# A nanobody interface on bacterial calpastatin

The surface of bacterial calpastatin covered by this nanobody has a nonpolar, helical centre bordered by loops that carry several charged residues. The variants described here are ranked in successive trials, each against the best design so far, called the working design. All structures and outcomes are computed predictions rather than measurements of binding.

Target sequence: MSDKFDLDRFVTKHQEDYETALSEIQQGKKQSHWMWYIFPQLKGLGKSDRAEFYGIASLPEAVAFLQHPLLGSHLKEITTALLPQTATAREIFGKPDDRKLHSSMTLFALVEDDSLFQDVLDKFFAGVYDEKTLKLLGIR

Starting nanobody sequence: QLQLVESGGGLVQAGGSLRLSCTASGSTAYMGWFRQGPGKEREFVAYIDTDDGSTYYADSVKGRFTISRDNAKNTLYLQMNSLKSEDTAVYYCAAQPEENPVLAVWGKGTRVTVSS

Predicted complex (target, then binder):
């Protein structure tokens, strides 16, 4: 079972940083640097070396990420931790990471049929999908 | 440029079956099906890797839908069994062109209506 999407690049960083990321979100404020691999977005939205390295290159890769036993469970857990928060995405994540959250939740809402990612879009983004993500995918 | 043509949609009663087809005009890395229900955004149904034949399904369709591909005809199929009213949607064929894997190419869609 080869890793055709190279998801191990995420697995390594989740092993290092996931517990810190979860703790910060549960406390209501992102304080360290983990956004690219905890809430991934499509390749092409960011220009930095990290945005390119951790960019999701296709819809099949997003599906594989979500179905991965470690990565998928982590994404669902940390996303669920956002739902009881009373602060805004800007207050929790800061600029520009609030926009990365928007892009990430849009991507995963397209490839998952339970309501979790849509619930975050509804709560923090008025139910509106990220237009840059939709345009890259050819939907808009 | 890659073109996708879907067919096979229609009206069917709950518990029934339909088979959707999609013919691609050129080479693809992945092919799949998405659907858009009333008042919703497009959502994943299934995809197949055109190289090794690996298949992936949304949880809501596992065990009921089967994706397959005829490589010789460059045609993707979706066999839909045990249909439910919540399966009512426009079904879109999607493919990843080899030259730009982020960009998905979409067909025009074929309508499936499941009546109770």
């Amino acid at each position: 079972m080869s890793d055709k999407f190279d998801l191990d690049r995420f697995v390594t960083k989740h092993q290092e940083d996931y517990e810190t990321a979860l703790s910060e979100i549960q406390q209501g404020k992102k304080q360290s640097h983990w956004m690219w691999y905890i809430f991934p977005q499509l390749k092409g939205l960011g220009k930095s070396d990290r945005a390119e390295f951790y960019g999701i290159a296709s819809l099949p890769e997003a599906v594989a990420f979500l179905q991965h036993p470690l990565l998928g469970s982590h994404l669902k857990e940390i996303t669920t931790a956002l739902l009881p928060q009373t602060a805004t995405a800007r207050e929790i994540f800061g600029k520009p990471d609030d926009r990365k959250l928007h892009s990430s939740m849009t991507l995963f809402a397209l490839v998952e049929d339970d309501s979790l990612f849509q619930d975050v879009l509804d709560k923090f983004f008025a139910g509106v999908y990220d237009e840059k993500t939709l345009k890259l995918l050819g939907i808009r | 440029q890659l073109q996708l043509v879907e067919s096979g949609g229609g009206l069917v009663q709950a518990g029934g079956s339909l088979r959707l087809s999609c013919t691609a005009s050129g080479s693809t890395a992945y092919m799949g099906w998405f659907r858009q229900g009333p008042g919703k955004e497009r959502e994943f149904v299934a995809y197949i890797d055109t190289d090794d034949g690996s298949t992936y399904y949304a949880d809501s369709v596992k065990g009921r839908f089967t994706i397959s591909r005829d490589n010789a005809k460059n045609t993707l199929y979706l066999q839909m069994n045990s249909l439910k009213s919540e399966d009512t949607a426009v079904y879109y064929c999607a493919a990843q062109p080899e030259e730009n894997p982020v960009l998905a190419v979409w067909g025009k869609g074929t309508r499936v209506t499941v009546s109770s």

Residues are numbered sequentially along each chain, not by an antibody scheme. In the starting model, binder Y30, F34, F44, Y47, Q96 and W106 gather around the helical patch formed by target L59, P60 and V63. At the margins, binder D49 and D52 form salt bridges with target K4, while binder F44 and V102 make backbone hydrogen bonds with target L110 and A57, respectively.

## The helical patch and its neighbours

Trial 1 combines Y47G, at the edge of the binder's CDR2, with V102A in CDR3, and is predicted to be strongly damaging. Binder Y47 originally rests against target P60 and V63 and hydrogen-bonds to the P60 backbone, while binder V102 lies against target A57. The variant cannot be placed reliably on the target, so its contacts are unknown. Both mutations remove nonpolar surface, a plausible cause, but their effects cannot be separated.

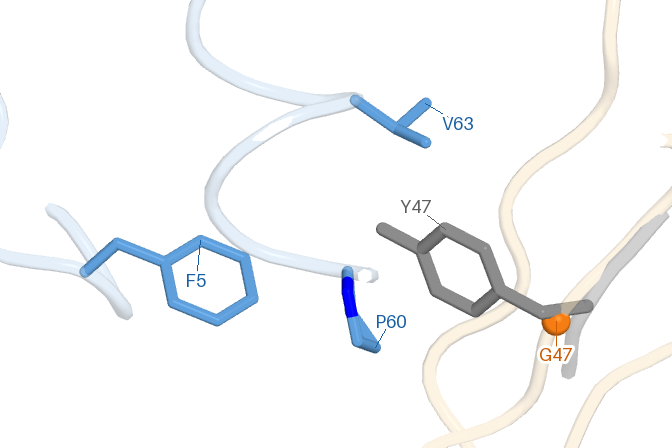
The Y47G site with target F5, P60 and V63, showing the old side chain in gray, the new residue in orange and the target residues in blue. Here and below, any dashes link polar atoms that lie close in one sampled model; the description keeps to bonds found in a majority of the models.

Trial 2 introduces Q96H and E98P in CDR3, a pair predicted to be highly advantageous. Where binder Q96 meets target P60, the histidine covers both L59 and P60, perhaps because a flat ring suits this nonpolar surface. Position 98 has no persistent target contact in either form, though proline could stiffen the loop. Elsewhere, binder Y47 loses its hydrogen bond but reaches target L59, and binder Y56 settles against target V63. Neither mutation can take sole credit, and both enter the working design.

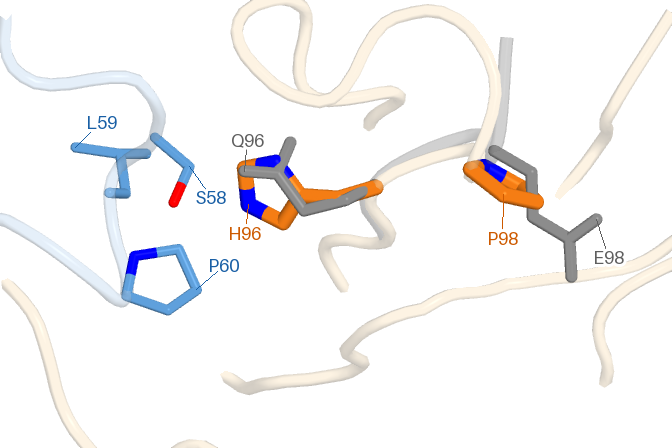
The Q96H and E98P mutations, shown with target S58, L59 and P60.

In trial 3, Y47M together with the CDR3 mutation P101W is predicted to be severely damaging. Binder Y47 spans target L59, P60 and V63, whereas methionine retains only P60, and binder H96 exchanges target L59 for S58. The tryptophan reaches target K43 and G44, where proline merely grazes A57 and S58. These peripheral gains may be a poor exchange for coverage of the helix, although losing the proline could carry its own cost.

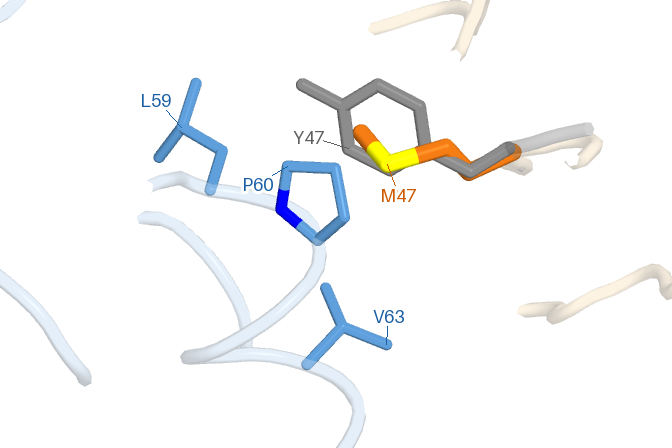
Binder Y47M beside target L59, P60 and V63.

Trial 4 pairs the reversion H96Q with A104L, also in CDR3, and the predicted effect is strongly damaging. Glutamine only skims target S58, L59 and P60, giving up the histidine's close fit. Leucine engages target L59 and L137 more fully than alanine and adds a backbone hydrogen bond to L137. However, binder W106 loses target L59, and binder V102 loses its backbone bond to target A57. Removal of the ring, crowding by leucine, or both could be responsible.

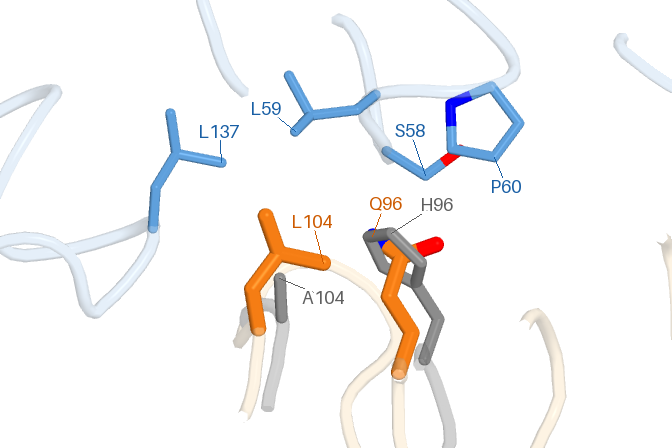
The A104L and H96Q mutations with target S58, L59, P60 and L137.

## The binder loops near the target's amino terminus

The single CDR2 mutation of trial 5, D51S, is predicted to be advantageous. Neither residue holds a lasting contact with the target, and the one contact gained, between binder D59 and target D113, does not readily explain the result. Removing a charge between binder D49 and D52 might ease repulsion within the loop. S51 is carried forward.

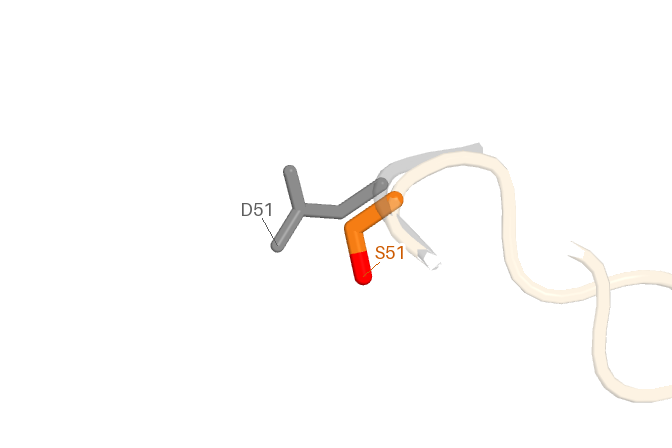
Binder D51S, with no target residue near enough to be drawn.

Trial 6 makes Y30I in CDR1 alongside P101M, and this combination is predicted to be very damaging. Binder Y30 bridges target F5 and P60, but the shorter isoleucine reaches only P60, and the hydrogen bond from binder S54 to target K4 disappears. New contacts form between binder M101 and target S58, and between binder Y56 and target M1. Loss of the aromatic pairing with F5 is a reasonable explanation, though this trial does not isolate it.

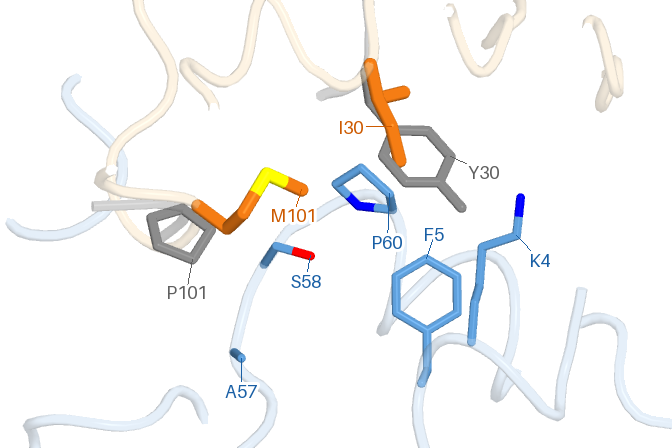
The Y30I and P101M mutations with target K4, F5, A57, S58 and P60.

## The target's carboxy-terminal edge

In trial 7, the CDR3 mutation L103Y is predicted to be tolerated, with essentially no change in rank. Leucine lightly brushes target L136, L137 and G138, where a helix gives way to a loop, while tyrosine lies against G138. A glycine offers little surface for a large ring to bury, which may explain the lack of benefit. The working design keeps L103.

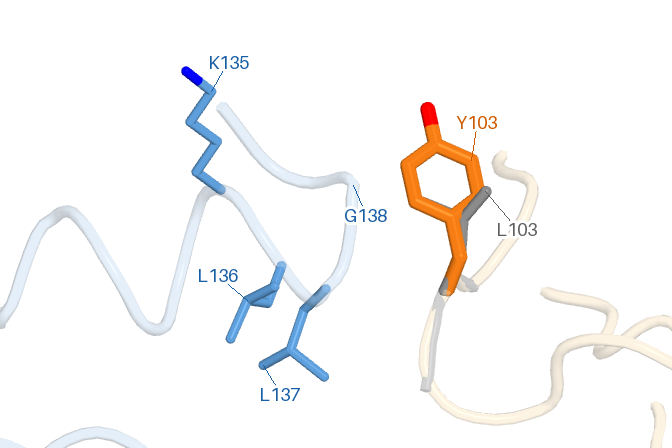
Binder L103Y beside target K135, L136, L137 and G138.

Trial 8 joins S54D in CDR2 to L103F, and the predicted outcome is neutral. Phenylalanine, like tyrosine, rests on target G138. Aspartate replaces the serine's hydrogen bond to target K4 with a salt bridge, and binder D59 loses its close contact with target D113. Because the lysine already has acidic partners in the binder, another may add little. Neither mutation is retained.

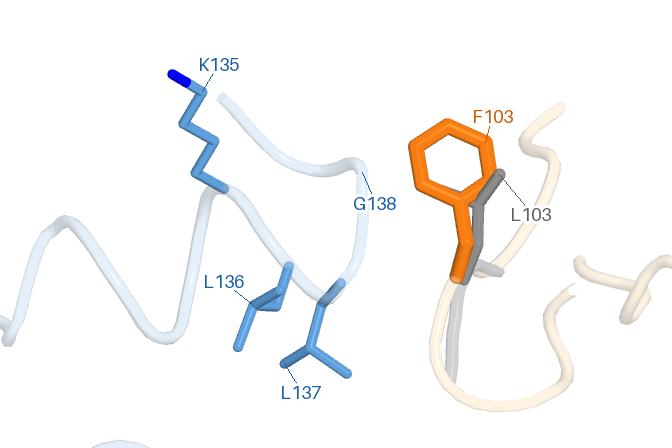
Binder L103F beside target K135, L136, L137 and G138.

With L103T alone, trial 9 is predicted to be advantageous. In place of the leucine's glancing contacts, threonine forms a hydrogen bond to the backbone of target L136. Helix ends often expose carbonyl groups, so a small hydroxyl-bearing side chain plausibly suits this site better than a hydrophobic one. Binder D59 meanwhile loosens against target D113 and approaches the similarly charged target E112. T103 joins the working design.

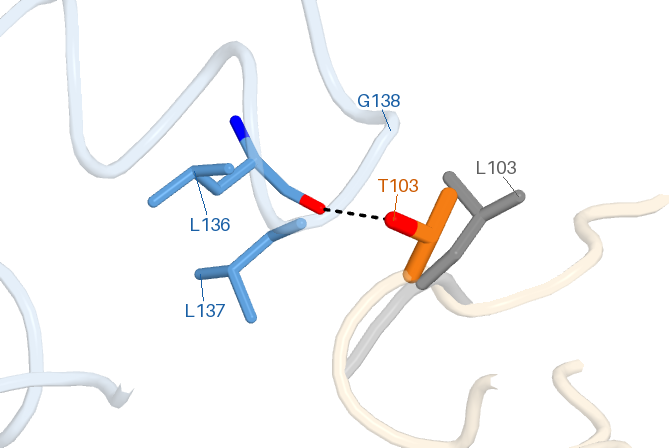
The L103T mutation with target L136, L137 and G138.

Trial 10 introduces S54Y and T103W, which together are predicted to be severely damaging. Binder position 54 switches its hydrogen bond from target K4 to Q67. Tryptophan gives up the threonine's bond to target L136, instead meeting target L59 and making a backbone bond with L137. The whole binder shifts, and despite some new contacts, binder Y30 leaves target F5 while binder F44 loses target V63 and its backbone bond to target L110. The added bulk may be incompatible with the original seating.

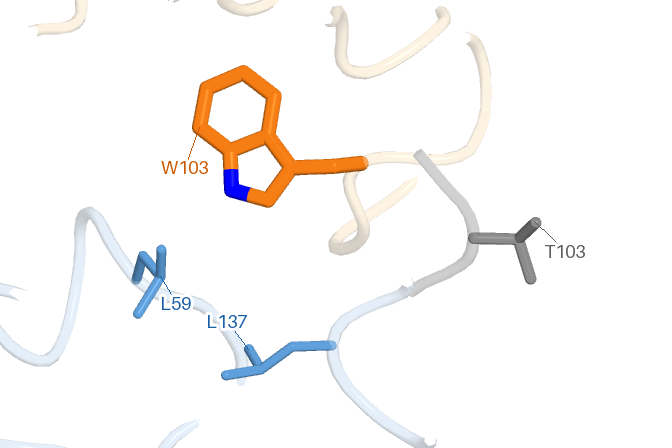
The T103W mutation with target L59 and L137, with the previous binder superimposed on the new pose.

## The aromatic residues around the helix

Y47L, the only mutation in trial 11, is predicted to be strongly damaging. Leucine preserves the tyrosine's contacts with target P60 and V63 but does not reach L59, and binder H96 also loses that target residue. Hydrophobicity alone therefore seems insufficient: the ring may both cover the helix and help to position the histidine.

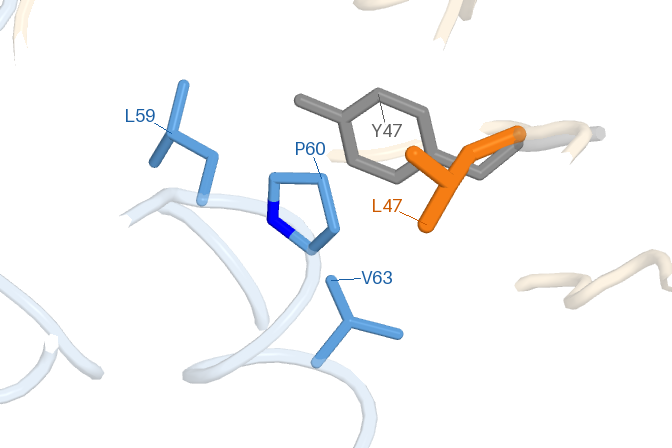
Binder Y47L with target L59, P60 and V63.

Trial 12 makes the same exchange just beyond the CDR2 loop, Y56L, and it is predicted to be tolerated, ranking about level with the working design. Both side chains lie against target V63, suggesting that a nonpolar contact suffices here without a ring. The mutation is not adopted.

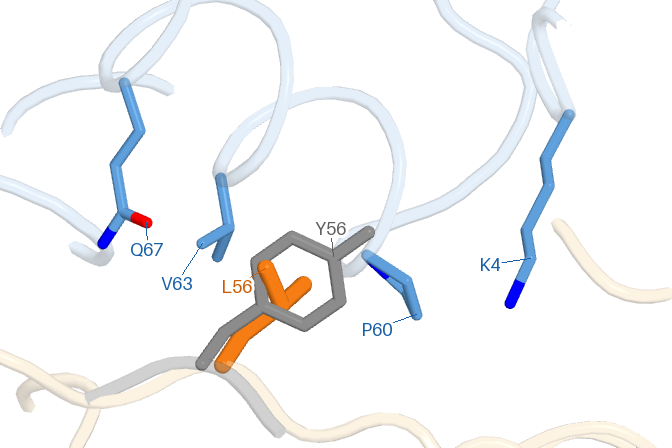
Binder Y56L with target K4, P60, V63 and Q67.

For Y47I, in trial 13, the prediction is a highly damaging effect. Isoleucine keeps target P60 but loses L59 and V63. Binder H96 gains contact with target S58 and a hydrogen bond to the L59 backbone, evidently without making up the difference. A short, β-branched side chain probably cannot span the patch as tyrosine does.

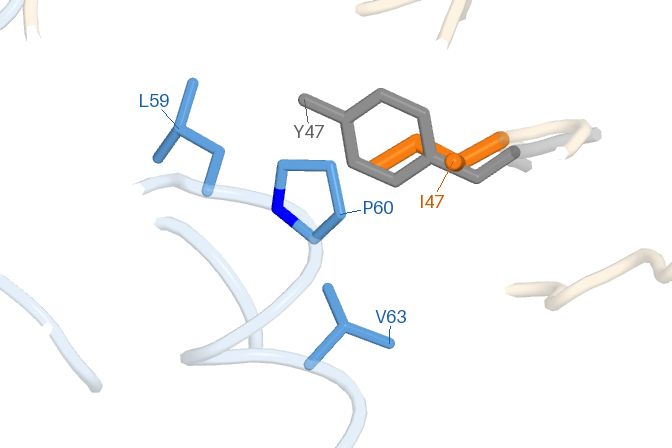
The Y47I mutation beside target L59, P60 and V63.

Trial 14 tests Y30V, which is predicted to be damaging. Valine maintains contact with target P60 but not F5, and binder S54 loses its hydrogen bond to target K4. The same losses accompany isoleucine in trial 6. Here they follow from a single mutation, supporting the inference that Y30 ties the target's amino-terminal loop into the interface.

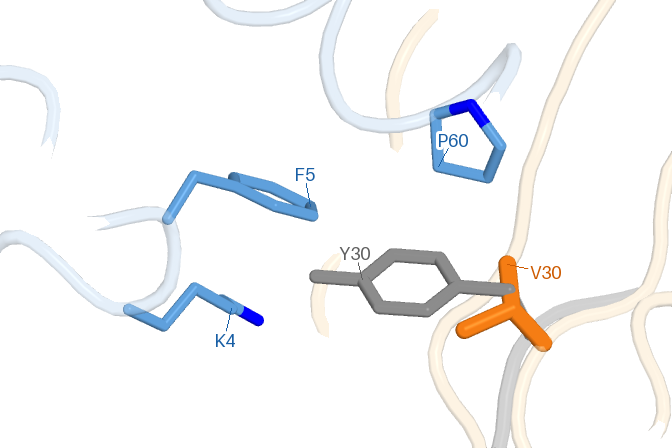
Binder Y30V with target K4, F5 and P60.

In trial 15, Y47F and T103H are together predicted to be damaging. Phenylalanine preserves the ring's contacts with target L59, P60 and V63, whereas histidine trades the hydrogen bond to target L136 for contact with G138. That lost bond is the more visible explanation, but a contribution from the missing tyrosine hydroxyl cannot be excluded. The working design is unchanged.

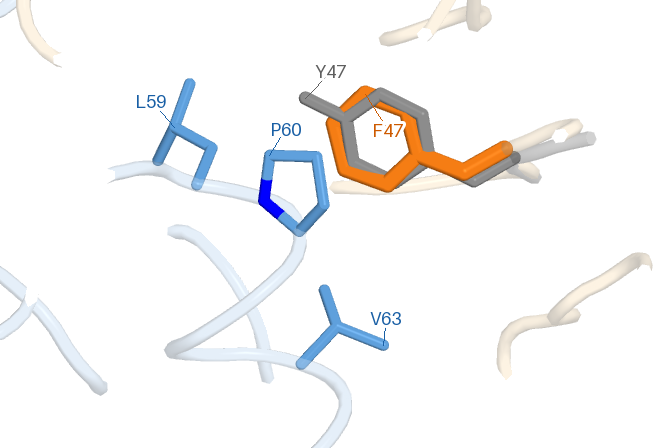
The Y47F mutation with target L59, P60 and V63.

## The interface as a whole

The best design overall carries D51S, Q96H, E98P and L103T. It ranks far above the starting nanobody, and its interface is predicted with confidence.

Final nanobody sequence: QLQLVESGGGLVQAGGSLRLSCTASGSTAYMGWFRQGPGKEREFVAYIDTSDGSTYYADSVKGRFTISRDNAKNTLYLQMNSLKSEDTAVYYCAAHPPENPVTAVWGKGTRVTVSS

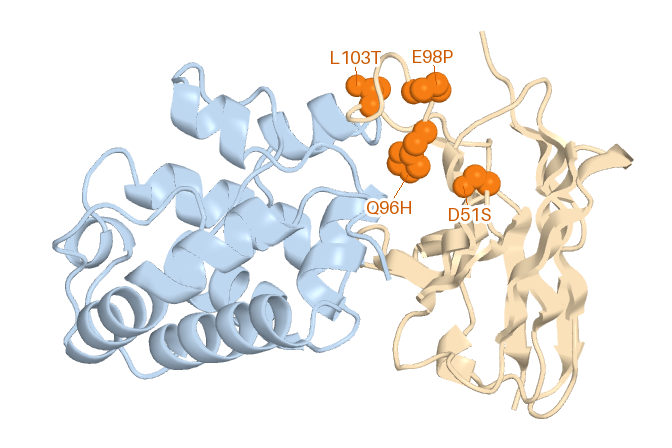
The final complex, with the target in pale blue, the binder in pale orange and the side chains that differ from the start as orange spheres.

The predictions favor a binder that covers target L59, P60 and V63 with rings. Tyrosine at binder position 47 spans this patch, tyrosine at 30 links it to target F5, and histidine at 96 is favored in combination with proline at 98. Binder F34, F44 and W106 complete the modelled core, although they are never varied, while position 56 accepts leucine as well as tyrosine.

At the rim, the predictions favor small polar residues: threonine at binder position 103, bonded to the backbone of target L136, and serine rather than aspartate at 51. Binder D49, D52 and S54 engage target K4, with no evident gain from further negative charge. The changes to avoid are aliphatic replacements at binder positions 30 and 47, and paired bulky residues at 54 and 103, which gain new contacts at the expense of the modelled fit around the helix.